Interviewer: What is the target, and what are the starting sequences?

Designer: The target is a bacterial enzyme, D-glycero-beta-D-manno-heptose 1-phosphate adenylyltransferase. Everything discussed here, structures and outcomes alike, is computed by a structure prediction model and untested in the laboratory.

Target sequence: MALHTDKHVDFKDAATRSASLKEKGNSIVFTNGCFDVLHAGHIYYLLKAKQHGELLWMGLNSDRSVQSLKGPTRPIHSQDARAYVLSALECIDLITIFDENTPLALIEQIKPDIHVKGGDYDKKSLPEYPIVTSYGGEVIIESFLPGFSTSSILKKGEL

Starting binder sequence: SLPAEMRRKIRIALRRRRVRGGEESDEDVFERAYEHFKAERKGRVNEKDYEEFRRLFRELLRQ

The predicted pose of the binder on its target:
Amino acid sequence: MALHTDKHVDFKDAATRSASLKEKGNSIVFTNGCFDVLHAGHIYYLLKAKQHGELLWMGLNSDRSVQSLKGPTRPIHSQDARAYVLSALECIDLITIFDENTPLALIEQIKPDIHVKGGDYDKKSLPEYPIVTSYGGEVIIESFLPGFSTSSILKKGEL
Amino acid sequence: SLPAEMRRKIRIALRRRRVRGGEESDEDVFERAYEHFKAERKGRVNEKDYEEFRRLFRELLRQ
Repeated sequence: MALHTDKHVDFKDAATRSASLKEKGNSIVFTNGCFDVLHAGHIYYLLKAKQHGELLWMGLNSDRSVQSLKGPTRPIHSQDARAYVLSALECIDLITIFDENTPLALIEQIKPDIHVKGGDYDKKSLPEYPIVTSYGGEVIIESFLPGFSTSSILKKGEL
Repeated sequence: SLPAEMRRKIRIALRRRRVRGGEESDEDVFERAYEHFKAERKGRVNEKDYEEFRRLFRELLRQ
């Protein structure tokens, strides 16, 4: 079954779409992830990311990308299902699915004004940092909400 | 357009100050915004760009 959302932008169209949005005066915030089994920690993070600009553009790992990163039992939900669920969130404006294990190629296409990374990172050590700063963008680290994880949810769902 | 690029960079810088609690001085916000604009232009800016950026910054600061 094909699930569609008007928020979806094909990878090949990302550069043109970004340029058009920026010309209209929109700032673009980009973040990436698998977002497999959504939980409150994901929503908290995305709301924080959205605060940094007018448009939040989600880079979503494809099924292939997730399998490469997390193994054959993941993702739980297909990329189309994950994109469909995420598209219902008011804070997400655009979604692009990518096959690579990192968002670097997609970032180079979008050239977001702000790249938000979740976790406890030194932003200057991230592979994204030199790329984003080279075109005048900014990297921001946002903390996760403690106590929420996909792994914790999956364990609780065992009956 | 160049004015659209300038306004975008200024708005981002002002928004980030607001999100961070508003403690950064106007001049520090300007300098940070202009450095990001210069980087986007790969350093290809001139005195007229600087003056226009300053004019737009003052305009947007009042909003």

Interviewer: The first candidate is S1Q/E40T, pairing the binder's first loop residue with one in helix 2. How does it compare with the start?

Designer: It is a much poorer predicted binder, so the start remains the running best. Ser1 bonds to the target's Glu23 through both backbone and side chain; Gln1 keeps only the backbone bond. Glu40 sits near the target's Asp113, an unfavorable pairing of like charges, yet Thr40 gains little by leaving it. Arg15 and His36 also lose contacts, and the pair can't be separated.

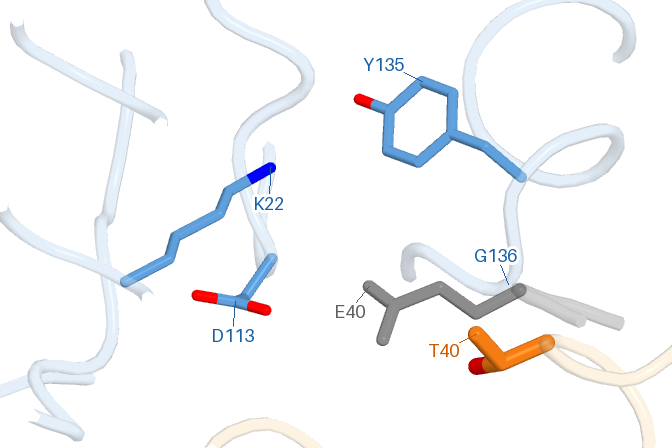
E40T in close-up, with target residues Lys22, Asp113, Tyr135 and Gly136; the old side chain is gray, the new one orange and the target blue. Each close-up shows one of several predicted models, with close polar atoms joined by dashes; the description keeps to bonds found in a majority of the models.

Interviewer: Next is A39S, alone, in helix 2. What does a small polar side chain do there?

Designer: It is disfavored by the calculation, and the start stays in place. Residue 39 only grazes the target's Thr133 to Gly136 stretch, before and after. Elsewhere, Arg15 loses its hydrogen bond to the backbone of the target's Gln51, and His36 its packing on Gly136. Those losses may matter, but the contacts at residue 39 itself don't explain the result.

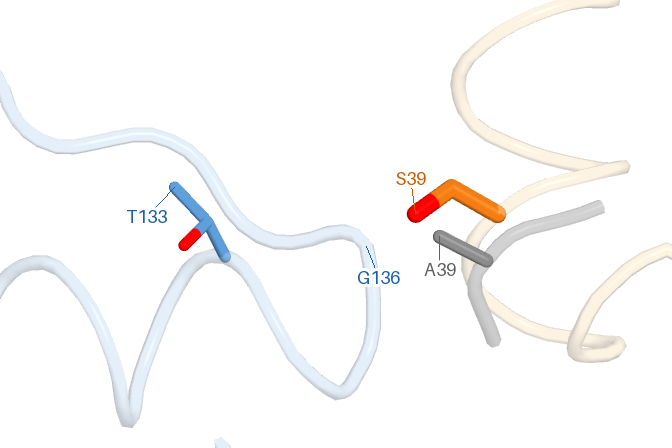
A39S beside the target's Thr133 and Gly136.

Interviewer: Then I12M/R16W, two larger side chains in helix 1?

Designer: Binding is predicted to weaken greatly, so neither edit is kept. In the running best, Ile12 packs on the target's Ser27 and Asp113, while Arg16 packs on Ile140 and forms a salt bridge with Glu138. The model can't place the new side chains reliably. Tryptophan's bulk and missing charge probably suit the Arg16 site poorly, though the methionine may contribute.

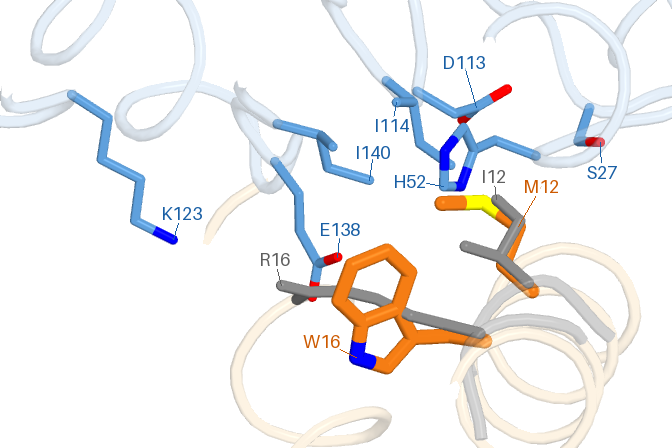
I12M and R16W near the target's Ser27, His52, Asp113, Ile114, Lys123, Glu138 and Ile140.

Interviewer: What about R8K/K9E, also in helix 1?

Designer: Strongly harmful, by prediction; the start holds. Arg8 and Lys9 both form salt bridges with the target's Asp113, and Arg8 also packs on Lys22, Asn26 and Ser27. The new pair has no dependable placement. A likely reason is that Glu9 brings negative charge towards Asp113, but R8K isn't tested separately.

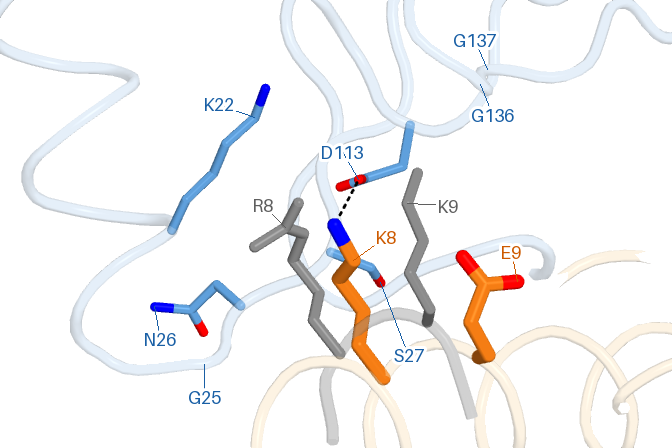
R8K and K9E around the target's Lys22, Gly25, Asn26, Ser27, Asp113, Gly136 and Gly137.

Interviewer: And R8Y/K9R, which changes the same two positions differently?

Designer: The modelled interaction gets much weaker, and the running best is unchanged. Arg9 keeps the positive charge of Lys9, whereas Tyr8 gives up the charge that Arg8 offers Asp113. That loss is a plausible cause, but the new arrangement is too uncertain to read contacts from, and two edits are involved.

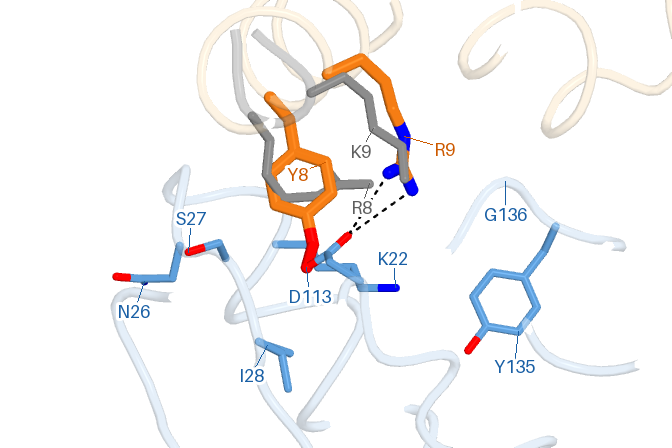
R8Y and K9R near the target's Lys22, Asn26, Ser27, Ile28, Asp113, Tyr135 and Gly136.

Interviewer: K9H tests position 9 on its own. What happens?

Designer: It is predicted to be harmless, though with no gain to carry forward. Lys9 loses its salt bridge with the target's Asp113 and its hydrogen bond to the backbone of Gly136; His9 merely grazes Gly136. Perhaps the loss is tolerated because Arg8 still pairs with Asp113.

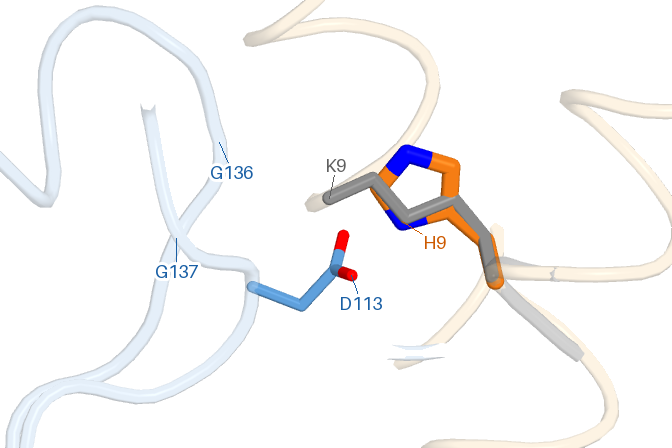
K9H beside the target's Asp113, Gly136 and Gly137.

Interviewer: I12V/R16H revisits two helix 1 positions with smaller side chains. Does that matter?

Designer: Hardly: the prediction is about level, so the start is retained. Val12 stays greasy and packs on the target's Asp113 and Ile114. His16 keeps its packing on Ile140 but drops the salt bridge with Glu138. The binder's Arg32 now makes a salt bridge with Glu138, which may offset that loss.

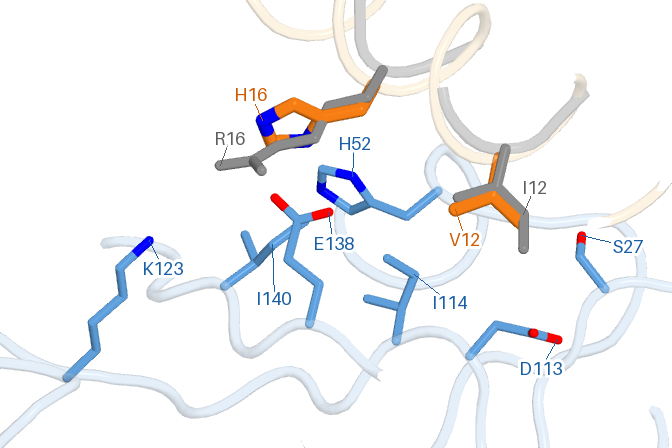
I12V and R16H near the target's Ser27, His52, Asp113, Ile114, Lys123, Glu138 and Ile140.

Interviewer: How does A4N/E40M fare, with one edit in each helix?

Designer: It is strongly disfavored by the calculation and isn't adopted. Ala4 only brushes the target's Glu23, and Glu40 sits near Asp113 with the same charge. Removing that charge might have been expected to help. The new side chains aren't placed with confidence, so the contacts leave the drop unexplained.

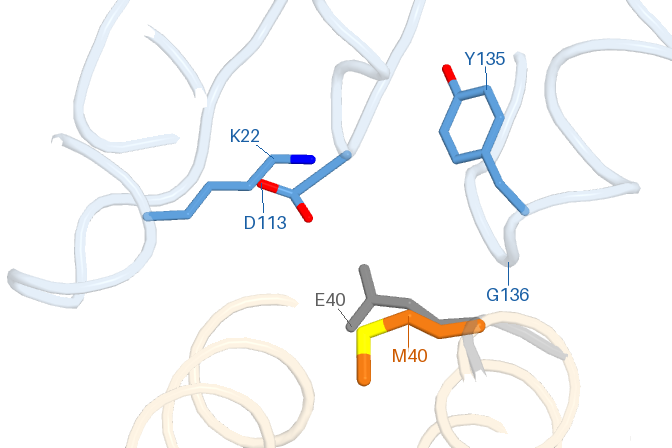
E40M laid onto the earlier design's pose, with the target's Lys22, Asp113, Tyr135 and Gly136.

Interviewer: Now R20A, near the end of helix 1, replacing a long charged side chain with a small neutral one?

Designer: This is a far better predicted binder, and R20A becomes part of the running best. Neither Arg20 nor Ala20 holds a steady target contact, so any benefit is indirect. Arg8 now hydrogen-bonds to the backbone of the target's Asn26, Val19 packs on His52, and Glu40 is no longer close to Asp113. Those shifts accompany the gain; they don't prove its cause.

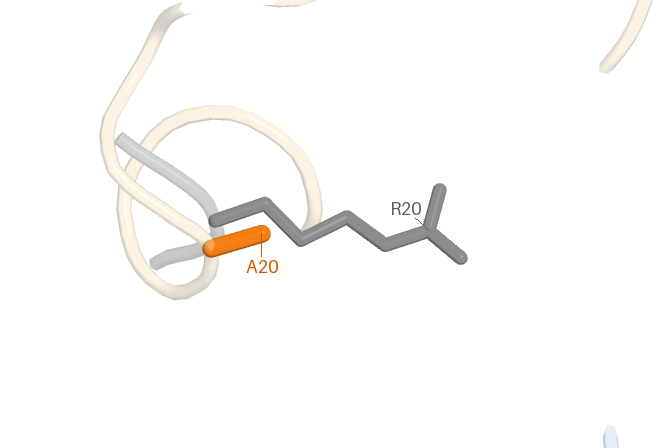
R20A, with no target residue close enough to be drawn.

Interviewer: With R20A in place, V19H alters the neighboring residue. What follows?

Designer: Predicted binding weakens sharply, so Val19 stays. Val19 packs on the target's Gln51 and His52; His19 keeps only Gln51. Arg8 loses its bond to the backbone of Asn26 and Arg15 its bond to that of Gln51, although Arg15 gains a salt bridge with Glu54. A polar histidine probably suits this packing spot less well than valine.

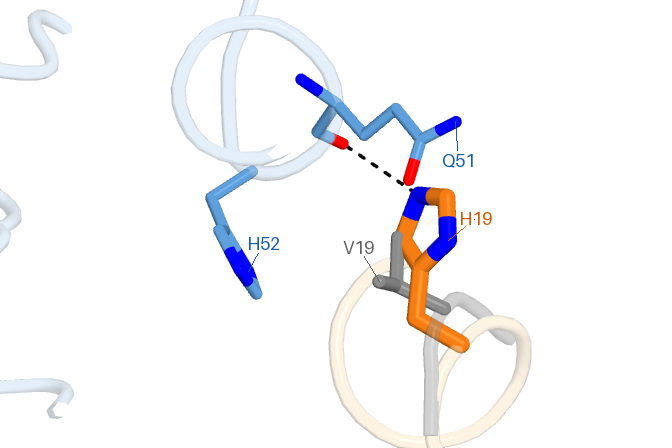
V19H beside the target's Gln51 and His52.

Interviewer: R8F/R11P puts an aromatic and a proline into helix 1. The result?

Designer: Much worse, according to the prediction, and the running best stands. Arg8 has a salt bridge with the target's Asp113 and a hydrogen bond to the backbone of Asn26, neither of which a phenylalanine side chain can make. Proline also tends to disrupt helices, so either edit could be responsible. The new pose is unreliable.

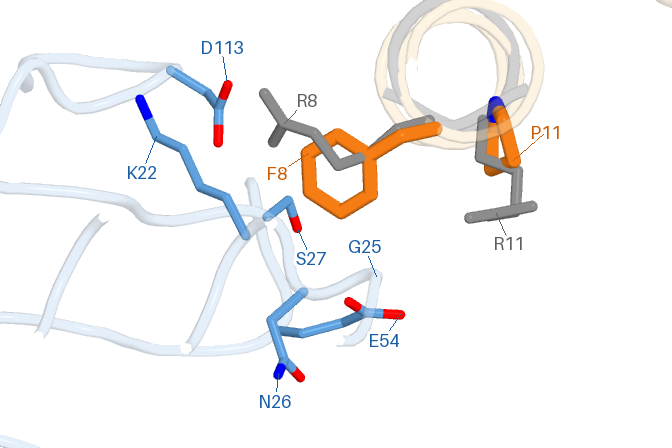
R8F and R11P laid onto the earlier design's pose, with the target's Lys22, Gly25, Asn26, Ser27, Glu54 and Asp113.

Interviewer: R16L/H36N replaces a charged residue in helix 1 and a histidine in helix 2. Does the model favor it?

Designer: Yes, it is predicted to be helpful, and both edits join R20A in the running best. Leu16 gives up Arg16's salt bridge with the target's Glu138 but packs on His52, Ile114, Glu138 and Ile140. Asn36 adds a hydrogen bond to Glu138, and Arg32 supplies a salt bridge there. Leucine's greasy side chain plausibly suits the two isoleucines, but the edits' shares are unknown.

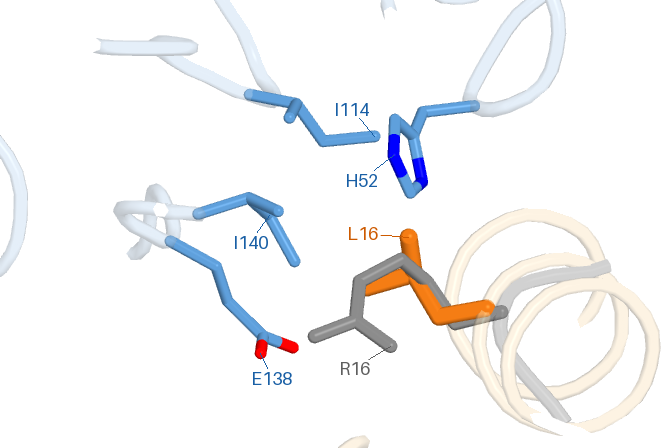
R16L among the target's His52, Ile114, Glu138 and Ile140.

Interviewer: Both positions change again in L16W/N36P. Better or worse?

Designer: Far worse, as modelled, so Leu16 and Asn36 remain. They pack around the target's Glu138, with Leu16 also reaching Ile114 and Ile140. The replacements have no trustworthy placement. Proline within helix 2 is a likely problem, and tryptophan may be too bulky; the pair doesn't say which matters more.

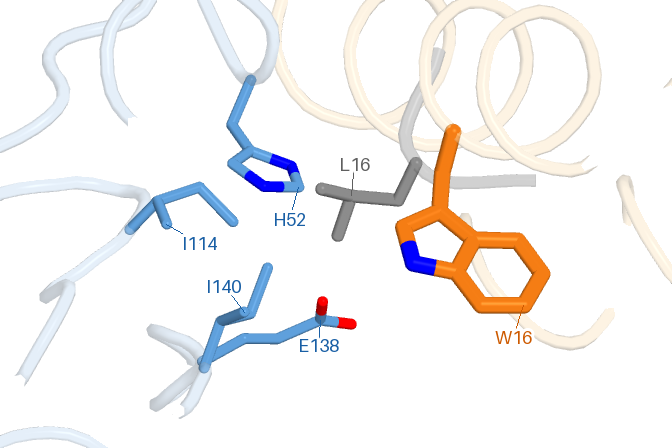
L16W near the target's His52, Ile114, Glu138 and Ile140.

Interviewer: What does I12Q/E40P do, with one edit per helix?

Designer: It is predicted to be very harmful, and the running best doesn't move. Ile12 packs on the target's Ser27, Asp113 and Ile114, whereas Gln12 keeps only Ile114. Pro40 packs on Tyr135, but Arg15 loses its bond to the backbone of Gly53. Polar glutamine is probably a poor stand-in for isoleucine, though the helix 2 proline could equally be to blame.

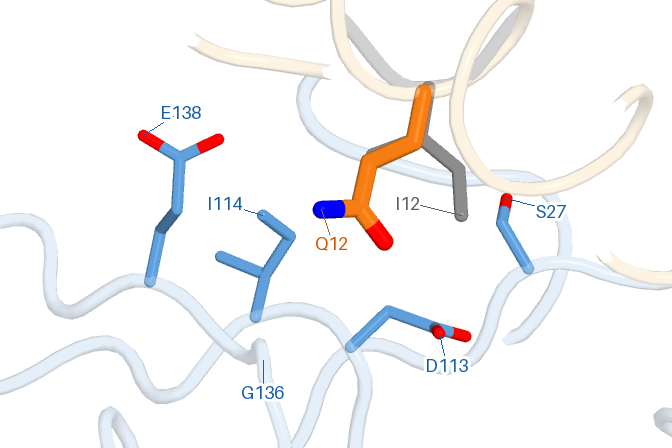
I12Q around the target's Ser27, Asp113, Ile114, Gly136 and Glu138.

Interviewer: And R15Q/E40R, which removes one arginine and adds another?

Designer: The calculation strongly disfavors it; neither edit is carried forward. Arg15 hydrogen-bonds to the backbone of the target's Gln51 and Gly53 and packs on His52. Glutamine is shorter and uncharged, which may make those contacts hard to replace. The candidate's pose is too uncertain to check that, or to judge Arg40.

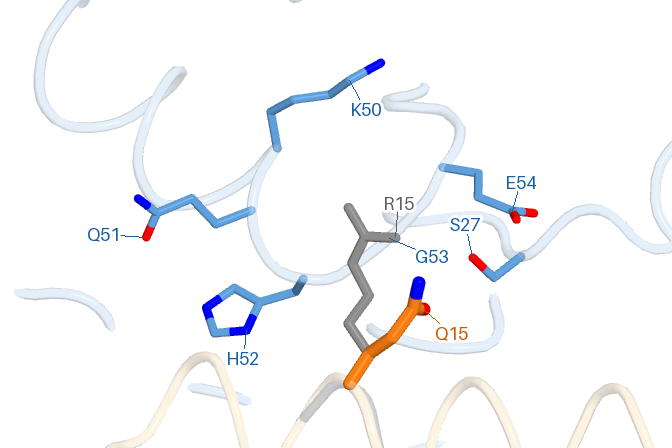
R15Q laid onto the earlier design's pose, with the target's Ser27, Lys50, Gln51, His52, Gly53 and Glu54.

Interviewer: K9V/L16Y makes one position greasy and the other aromatic. How does it rank?

Designer: Well below the running best, with much weaker predicted binding. Val9 has no steady contact, where Lys9 bonded to the backbone of the target's Gly136. Tyr16 gains a hydrogen bond to Lys123 but loses packing on His52 and Ile114. That lost packing may outweigh the new bond, though K9V clouds the comparison.

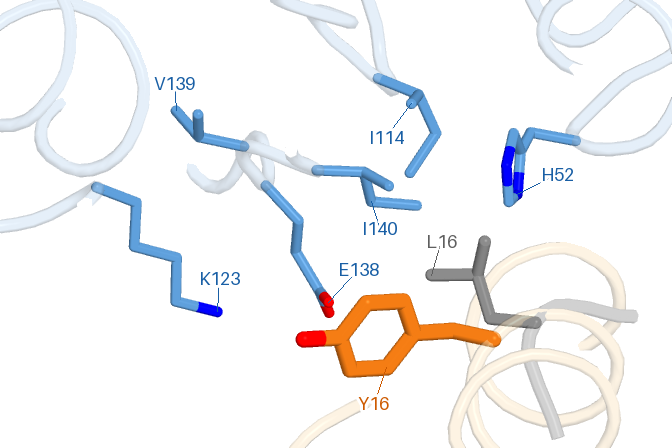
L16Y near the target's His52, Ile114, Lys123, Glu138, Val139 and Ile140.

Interviewer: R8S/A39R shortens a helix 1 side chain and lengthens one in helix 2. Is that a fair trade?

Designer: Not by this prediction: it is a far poorer binder, and the running best is kept. Ser8 touches only the target's Gly25, losing Arg8's salt bridge with Asp113. Arg39 does bond to the backbone of Thr133 and pack on Tyr135 and Gly136. Those gains apparently don't compensate for the short, neutral serine.

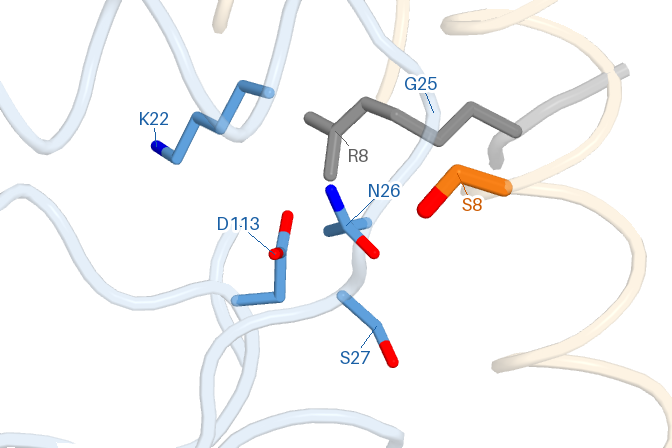
R8S beside the target's Lys22, Gly25, Asn26, Ser27 and Asp113.

Interviewer: R8Y now stands alone, on the running best. What does it show?

Designer: A large predicted loss of binding, this time with no second edit to share the blame. Arg8 remains. Tyrosine lacks the positive charge that pairs with the target's Asp113, which is the simplest explanation, although its own pose isn't reliable.

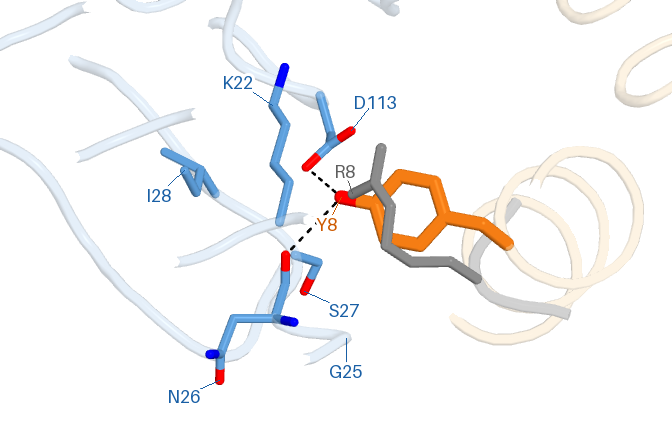
R8Y near the target's Lys22, Gly25, Asn26, Ser27, Ile28 and Asp113.

Interviewer: Which design is the overall best, then?

Designer: The one carrying R16L/R20A/H36N, predicted to be far better than the start.

Final binder sequence: SLPAEMRRKIRIALRLRRVAGGEESDEDVFERAYENFKAERKGRVNEKDYEEFRRLFRELLRQ

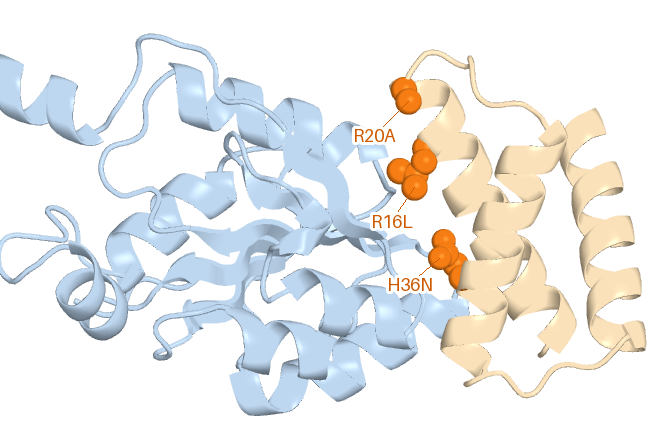
The whole final complex, with the target pale blue, the binder pale orange and the changed side chains as orange spheres.

Interviewer: What does this target want from a binder?

Designer: The predictions favor a helix 1 that carries most of the interface. Position 8 wants arginine, for Asp113 and the backbone of Asn26; every replacement fares far worse, including tyrosine alone. Position 19 wants valine rather than histidine. Position 12 seems to want a compact greasy residue: isoleucine or valine, with methionine and glutamine doing badly in pairs. Position 16 appears to suit leucine, against Ile114 and Ile140; tryptophan and tyrosine fail, but only alongside other edits. Arginine at 15 looks worth keeping, on paired evidence.

Position 9 is more forgiving, since histidine alone costs nothing, but glutamate near Asp113 looks risky. In helix 2, Arg32 and Asn36 serve Glu138, and Ala39 is best left small. Every change at 40 accompanies a large loss, always with a partner, so keeping glutamate is cautious rather than proven. Avoid prolines within the helices, and don't ignore residues off the interface: alanine at 20 brings a large predicted gain without touching the target.